# Tuning a minibinder against a DUF2066 domain-containing protein

This site on a DUF2066 domain-containing protein poses a mixed chemical problem. A helix rich in leucine, valine and alanine lies beside strands and loops bearing both acidic and basic side chains. A binder must cover the greasy surface while compensating any polar groups it takes out of water.

Target sequence: MKKTLRALLACALACASTLAAAAAEAEKHFAPGFVALPQAAKLVVMPVDVELYSLSAGGVPEPKADWTASAQKHMKAELVRRTQSLGLTAQLMDDKAADEFAEPMALHAAVARSIALHHATGGAWSLPTKGGKLDWSFDDALRDLQARSGADYGLFIWVRDSYASAERKLAMVGLALLGVGLTGGMQMGYASLVDLNSGKVLWFNRLARGSGDLREAKEAAESIDVLLTGFPKPQ

Starting minibinder, 84 residues: MKKEVVLVLLPSGKYIYVDDRGTLHLEKGDGEKKLEEFKKKVDEGIYDNLIVIRSAEELFELLFPDREKYKEIYELLKEKFDNA

Predicted starting complex, target first:
Amino acid sequence: MKKTLRALLACALACASTLAAAAAEAEKHFAPGFVALPQAAKLVVMPVDVELYSLSAGGVPEPKADWTASAQKHMKAELVRRTQSLGLTAQLMDDKAADEFAEPMALHAAVARSIALHHATGGAWSLPTKGGKLDWSFDDALRDLQARSGADYGLFIWVRDSYASAERKLAMVGLALLGVGLTGGMQMGYASLVDLNSGKVLWFNRLARGSGDLREAKEAAESIDVLLTGFPKPQ
Amino acid sequence: MKKEVVLVLLPSGKYIYVDDRGTLHLEKGDGEKKLEEFKKKVDEGIYDNLIVIRSAEELFELLFPDREKYKEIYELLKEKFDNA
Repeated sequence: MKKTLRALLACALACASTLAAAAAEAEKHFAPGFVALPQAAKLVVMPVDVELYSLSAGGVPEPKADWTASAQKHMKAELVRRTQSLGLTAQLMDDKAADEFAEPMALHAAVARSIALHHATGGAWSLPTKGGKLDWSFDDALRDLQARSGADYGLFIWVRDSYASAERKLAMVGLALLGVGLTGGMQMGYASLVDLNSGKVLWFNRLARGSGDLREAKEAAESIDVLLTGFPKPQ
Repeated sequence: MKKEVVLVLLPSGKYIYVDDRGTLHLEKGDGEKKLEEFKKKVDEGIYDNLIVIRSAEELFELLFPDREKYKEIYELLKEKFDNA
């Protein structure tokens, strides 16, 4: 048997293994049996659930409403661009609607945290009854949202980040000189596509970044683009 | 409420800065050159303020208003700073 034939076979097997791993990773983001949005899908985009904090010298988070408003504006602008570029029929909810839908947004935060821990991270935290599948649901909790929006699908975005105050920066320098180190923060985000009729989570992605200032338009848009990586296209 | 950066110029010529995320960087290099870089970023509006520290005394006064009450901590901080 020619050495070139064996080399070609080995290369083909390596390529197939790489493709299988990529397909398995992509399937981890999708619920079983879901591959794409219908072309006529009506999507509602929830108010962006973002909060930015300043950390005190002792690391106590203090909410900063003006920073949060800036990030929310920037992220919404990128969501508009992305939904348009994907050809989606999307209704973007007014930011003031956040109070009206606080309950489903809070429930999303809890559901997304569960998916991030038990499915995306997994390992010792995996739930055996899930069988490694994205199988989370809001059950009936979104029926009012469906009725009021008239949409078939909901997109939920949750983001948290923090920035050190001057007092904390000074404390960190003093502690470092004395041999005690403190770690920096991590930007955290979740994106969930949900079937509003069944309450099923159809697609999920997460973000964990040690960089990016969400108060800046370009960097906030970048975080939205990362969160929406692999978002299902309409057919 | 302002976006600020802290830069510490050490006697060895090294410098420390703490970025806005709260990550501490200890670097060899020209601290005066880094200072000019941050001054430009303030001029450009990337930062609202730059806090520059050149001595243990300056650092301590920003951390502790009562030097006599915290004298032992001050002496230790000064020793570490001056030998850094």

Every structure and outcome here is computed, with no experimental confirmation. Each trial makes replacements in the best binder so far, called the parent, and is judged against it.

## Trial 1: R21→N

My guess is that R21→N greatly weakens predicted binding. The parent's loop arginine forms a salt bridge with target D161 and a hydrogen bond to the backbone of target G212. Asparagine probably lacks the reach and charge for this job, and the variant cannot be placed reliably. The parent stays.

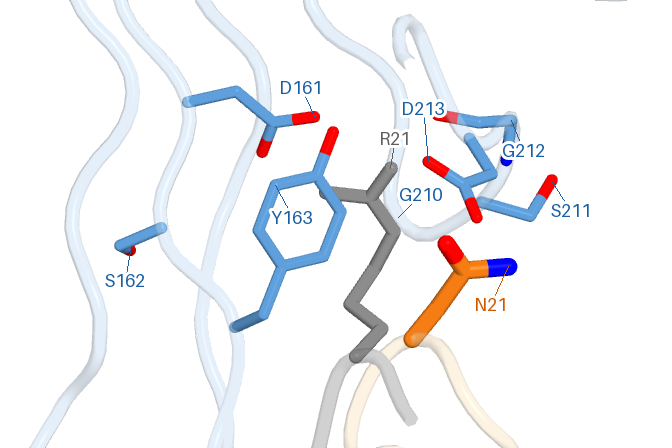
R21→N, with the old side chain gray, the new one orange, and target residues including D161, G212 and D213 blue. These views use one predicted model apiece and draw its polar contacts as dashes; the text counts only contacts that most of the models share.

## Trial 2: D20→P

In a word, the prediction for D20→P is better. This loop aspartate pairs with target K169 and R215 but sits near the like-charged target D213. Proline gives up those salt bridges and a backbone hydrogen bond to target A164, while binder I16, V18 and R21 gain contacts. Less repulsion or a stiffer loop may outweigh the losses. P20 is carried forward.

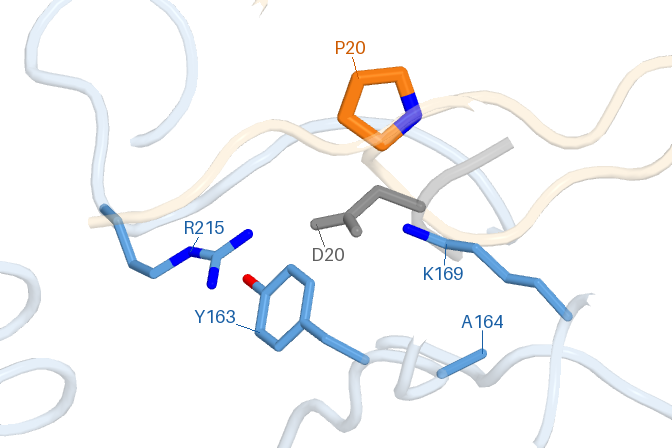
D20→P beside target A164, K169 and R215.

## Trial 3: P20→E and L24→W

With P20→E and L24→W, the binder is predicted to be far looser than the parent, which stays. No dependable complex emerges. Glutamate restores negative charge near target D213, and tryptophan may crowd the spot where L24, in strand 3, meets target M172 and V173. Either could be responsible.

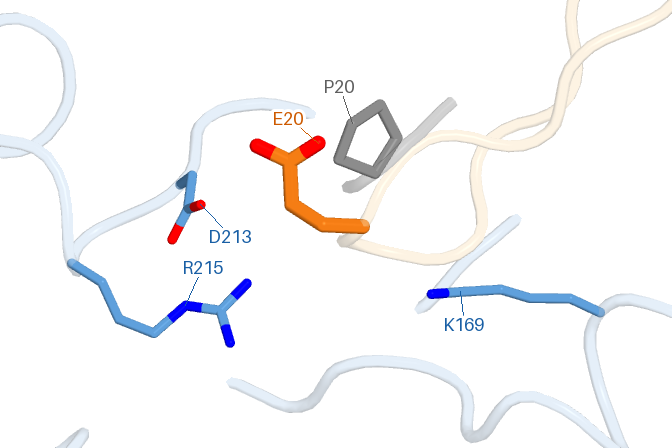
P20→E with target K169, D213 and R215.

## Trial 4: V6→S and R21→M

With V6→S and R21→M, modelled engagement fades sharply, leaving no trustworthy arrangement. Serine puts a small polar group in strand 1 where valine rests against target K169 and L170. Methionine cannot form arginine's salt bridge to target D161. This fits the first trial, though the two effects cannot be separated. Neither replacement is kept.

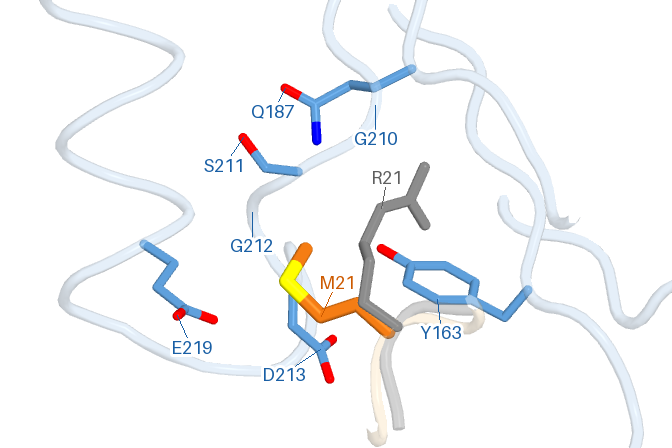
R21→M laid onto the parent's pose, near target Y163, S211 and D213.

## Trial 5: E4→D and I53→F

I expect E4→D with I53→F to weaken binding. The shorter acid in strand 1 keeps its backbone hydrogen bond to target K169. In strand 4, phenylalanine presses against target L170, which isoleucine only grazes, but binder F81 loses its packing on target L177. Added bulk may shift the fit elsewhere. The parent stays.

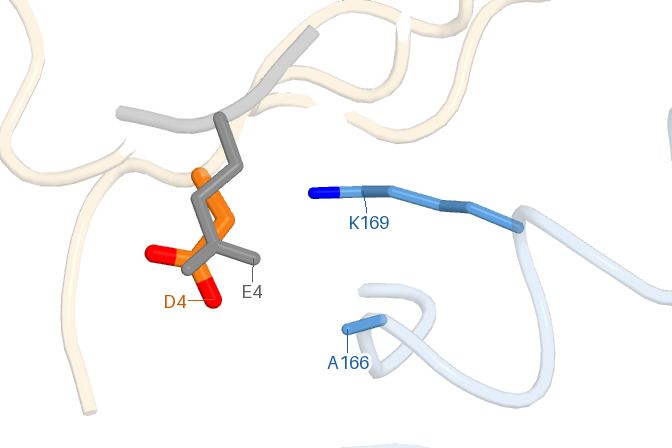
E4→D beside target A166 and K169.

## Trial 6: L59→I and K80→I

The one-word forecast for L59→I with K80→I is worse. Position 59, in helix 2, brushes the same target residues as before. In helix 3, I80 adds target L178 to the existing contact with target L177, yet binder F81 again loses its packing there. Extra hydrophobic contact in one place may cost contact in another. Both replacements are dropped.

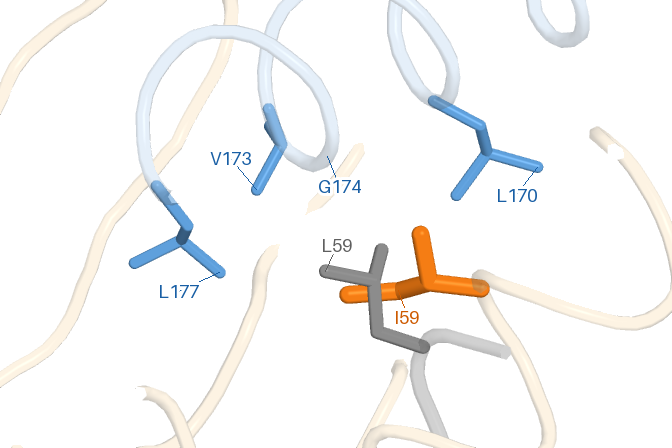
L59→I facing target L170, V173, G174 and L177.

## Trial 7: E57→K

E57→K leaves predicted binding on par with the parent. Neither side chain at this helix 2 position makes lasting contact with the target, which probably explains why reversing the charge matters so little. E57 stays.

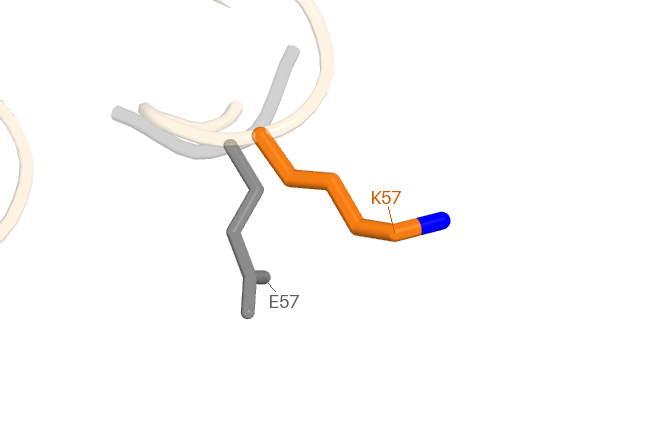
E57→K, with no target residue close enough to draw.

## Trial 8: I51→R and L59→A

Predicted engagement falls steeply with I51→R and L59→A, and the binder's placement becomes uncertain. In the parent, I51 in strand 4 and L59 in helix 2 both lightly touch target L170. Arginine brings charge to this oily patch while alanine removes bulk, and either might also disturb the binder's fold. Neither is kept.

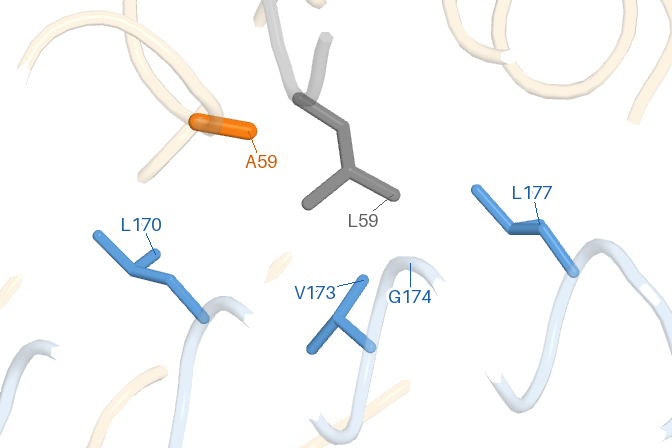
L59→A opposite target L170, V173, G174 and L177.

## Trial 9: K2→S and T23→I

My guess is that K2→S with T23→I strengthens modelled binding. Near the amino terminus, K2 has no steady partner, whereas serine settles against target W67 and hydrogen-bonds through its backbone to target R215. In strand 3, isoleucine trades a hydrogen bond to the backbone of target G210 for packing on target S211. Binder R21 also gains contact with target D213. Either replacement may improve the fit, and both enter the parent.

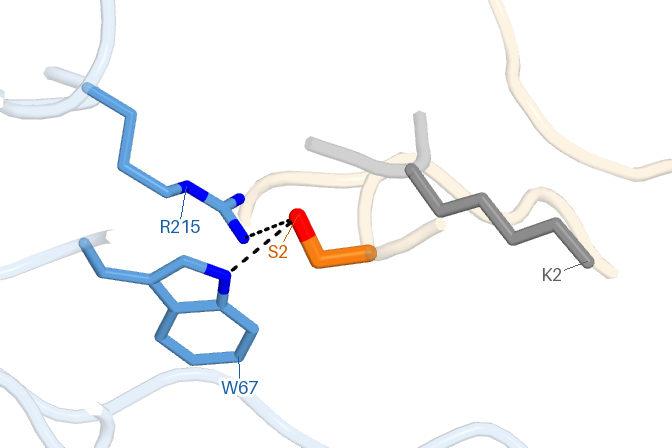
K2→S beside target W67 and R215.

## Trial 10: S2→K and P20→D

The S2→K and P20→D variant is computed to be much looser than the parent, which stays. Both reversions alter residues whose backbones hydrogen-bond to target R215, so they may disrupt that shared attachment. No reliable complex is available to check this.

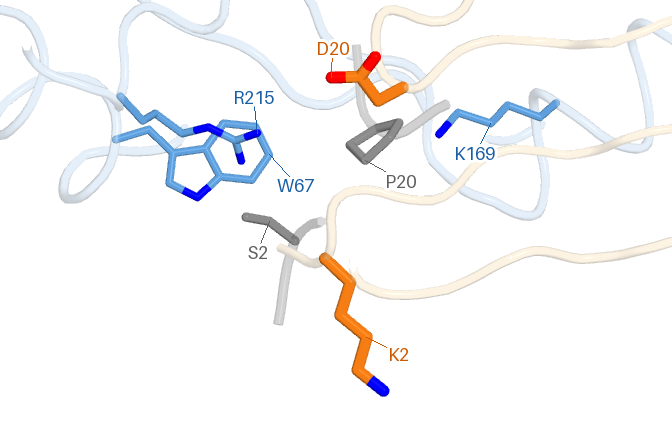
P20→D and S2→K with target W67, K169 and R215.

## Trial 11: F60→H and E72→K

If I had to sum up the prediction for F60→H with E72→K, it would be neutral. These positions, in helices 2 and 3, have no consistent target contact before or after. Binder I16 loses its packing on target V173 at no evident cost. The parent is unchanged.

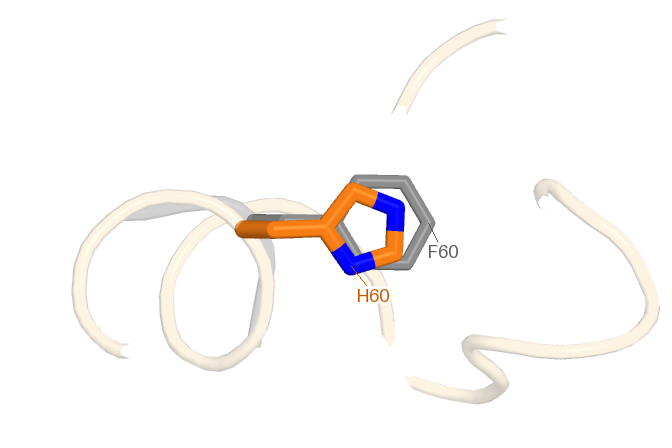
F60→H, with no target residue near enough to show.

## Trial 12: V18→L

V18→L gives a binder predicted to be far looser than the parent, with no convincing docked position. Valine in strand 2 fits against target K169 and M172. Leucine is also hydrophobic, but it is longer and lacks the β-branching that suits strands, so shape probably matters here. V18 stays.

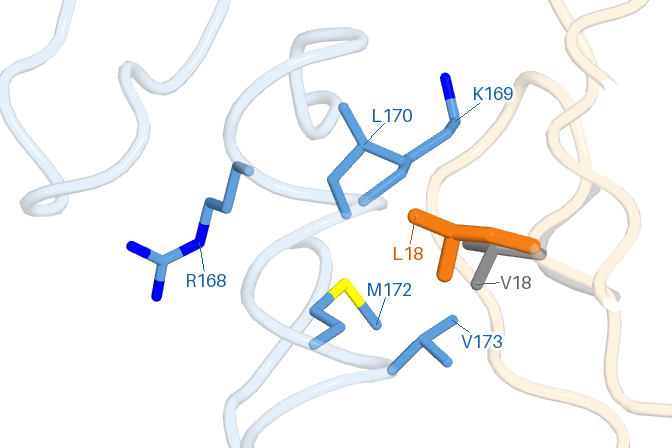
V18→L laid onto the parent's pose, near target K169, M172 and V173.

## Trial 13: L9→I and F81→W

With L9→I and F81→W, expected engagement fades. Position 9, in strand 1, makes no steady target contact either way. In helix 3, tryptophan lies more fully against target L177 than phenylalanine does, so the contacts do not explain the decline. Both replacements are discarded.

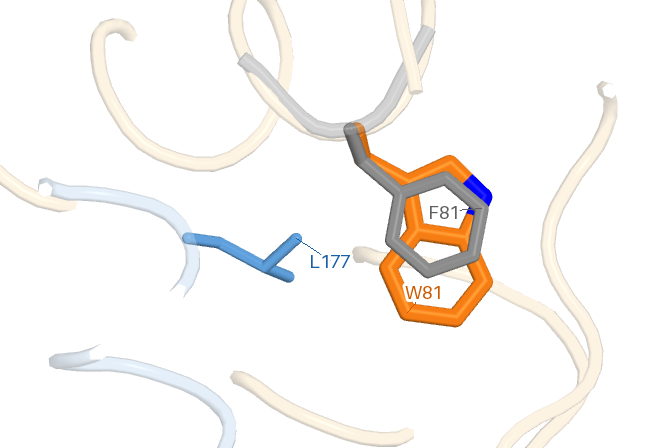
F81→W next to target L177.

## Trial 14: V8→A and L26→F

I expect V8→A with L26→F to strengthen binding. Alanine in strand 1 largely withdraws from target V173, while position 26 in strand 3 remains without a steady target partner. Binder L24 shifts its packing from target V173 to A176. The smaller and larger side chains may let the sheet settle differently, though neither can be credited alone. Both are carried forward.

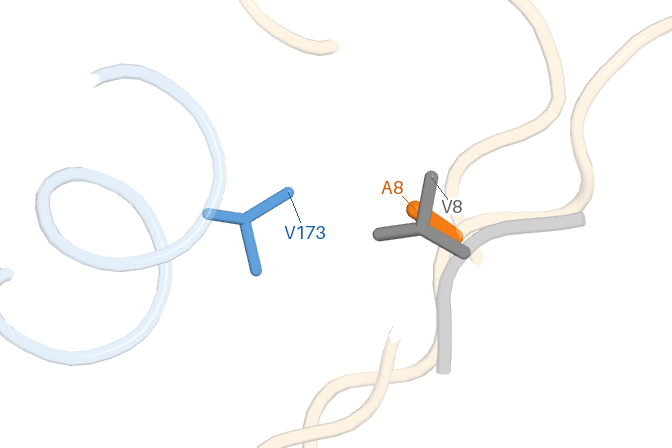
V8→A next to target V173.

## Trial 15: L62→A

In a word, L62→A is predicted to be neutral. Alanine in helix 2 still meets target L170, suggesting that the outer part of the leucine adds little. The parent keeps L62.

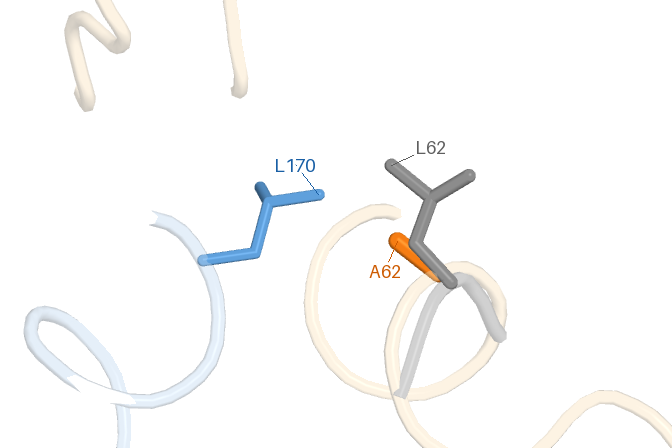
L62→A next to target L170.

## Trial 16: V18→A and P20→I

With V18→A and P20→I, modelled binding is far looser than the parent's. Alanine keeps contact with target K169 but no longer reaches target M172. The backbone hydrogen bond at position 20 switches from target R215 to K169, and binder R21 gains contacts with target A164 and G185 while losing packing on target G212 and D213. Lost packing and a repositioned loop could both contribute. The parent stays.

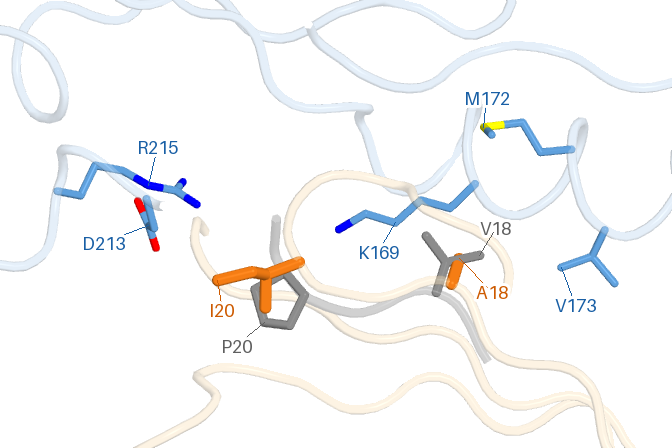
P20→I and V18→A among target K169, M172, V173, D213 and R215.

## Trial 17: S2→K and P20→D

When S2→K and P20→D are made in the parent carrying A8 and F26, predicted engagement drops sharply. Lysine only skims target W67 and R215, losing serine's hydrogen bonds. The D20 backbone bonds to target K169 instead of R215, and its charge lies near target D213. Binder R21 again loses packing on target G212 and D213. Repulsion may compound the lost attachments, and neither reversion is kept.

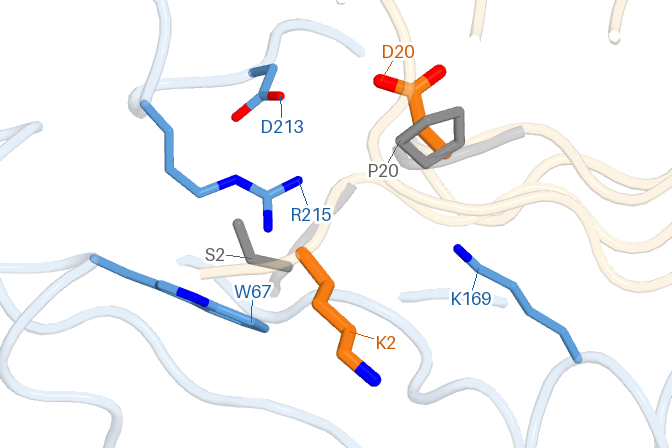
P20→D and S2→K with target W67, K169, D213 and R215.

## The resulting design

The best design comes from trial 14. It carries K2→S, V8→A, D20→P, T23→I and L26→F, and is predicted to bind far better than the start, with a confidently modelled interface.

Final sequence: MSKEVVLALLPSGKYIYVDPRGILHFEKGDGEKKLEEFKKKVDEGIYDNLIVIRSAEELFELLFPDREKYKEIYELLKEKFDNA

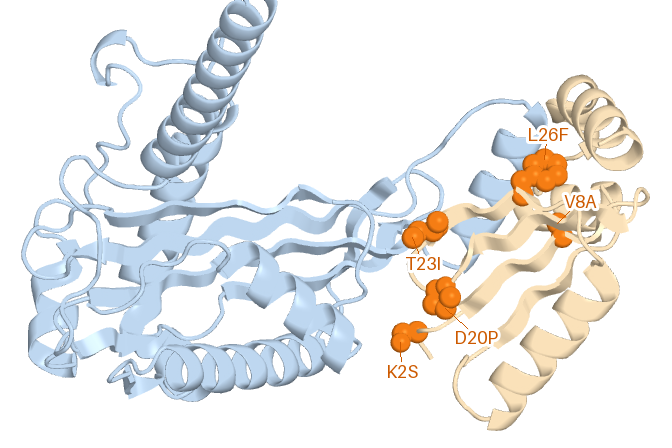
The whole final complex, with the target pale blue, the binder pale orange, and side chains that differ from the start as orange spheres.

## What this target wants

On the polar side, the predictions favor arginine at binder position 21, reaching target D161 and the nearby backbone. They favor proline at 20 and, as a pair, serine at 2 with isoleucine at 23. The backbones of S2 and P20 both hold target R215.

Along the target helix, they favor closely fitted hydrophobic side chains, most clearly valine at binder position 18. Binder V6, I53, L59 and L63 cover target L170, and binder L24 meets target M172 and A176. Binder I16 and helix 3 surround target L177. The binder's A8 and F26 are favored together, and position 62 tolerates alanine.

The predictions argue against losing R21, putting an acid at 20 or resizing V18. Larger aromatics at 53 and 81 also fare worse, although each is tested only alongside another replacement, so check any added contact against what happens to the rest of the interface.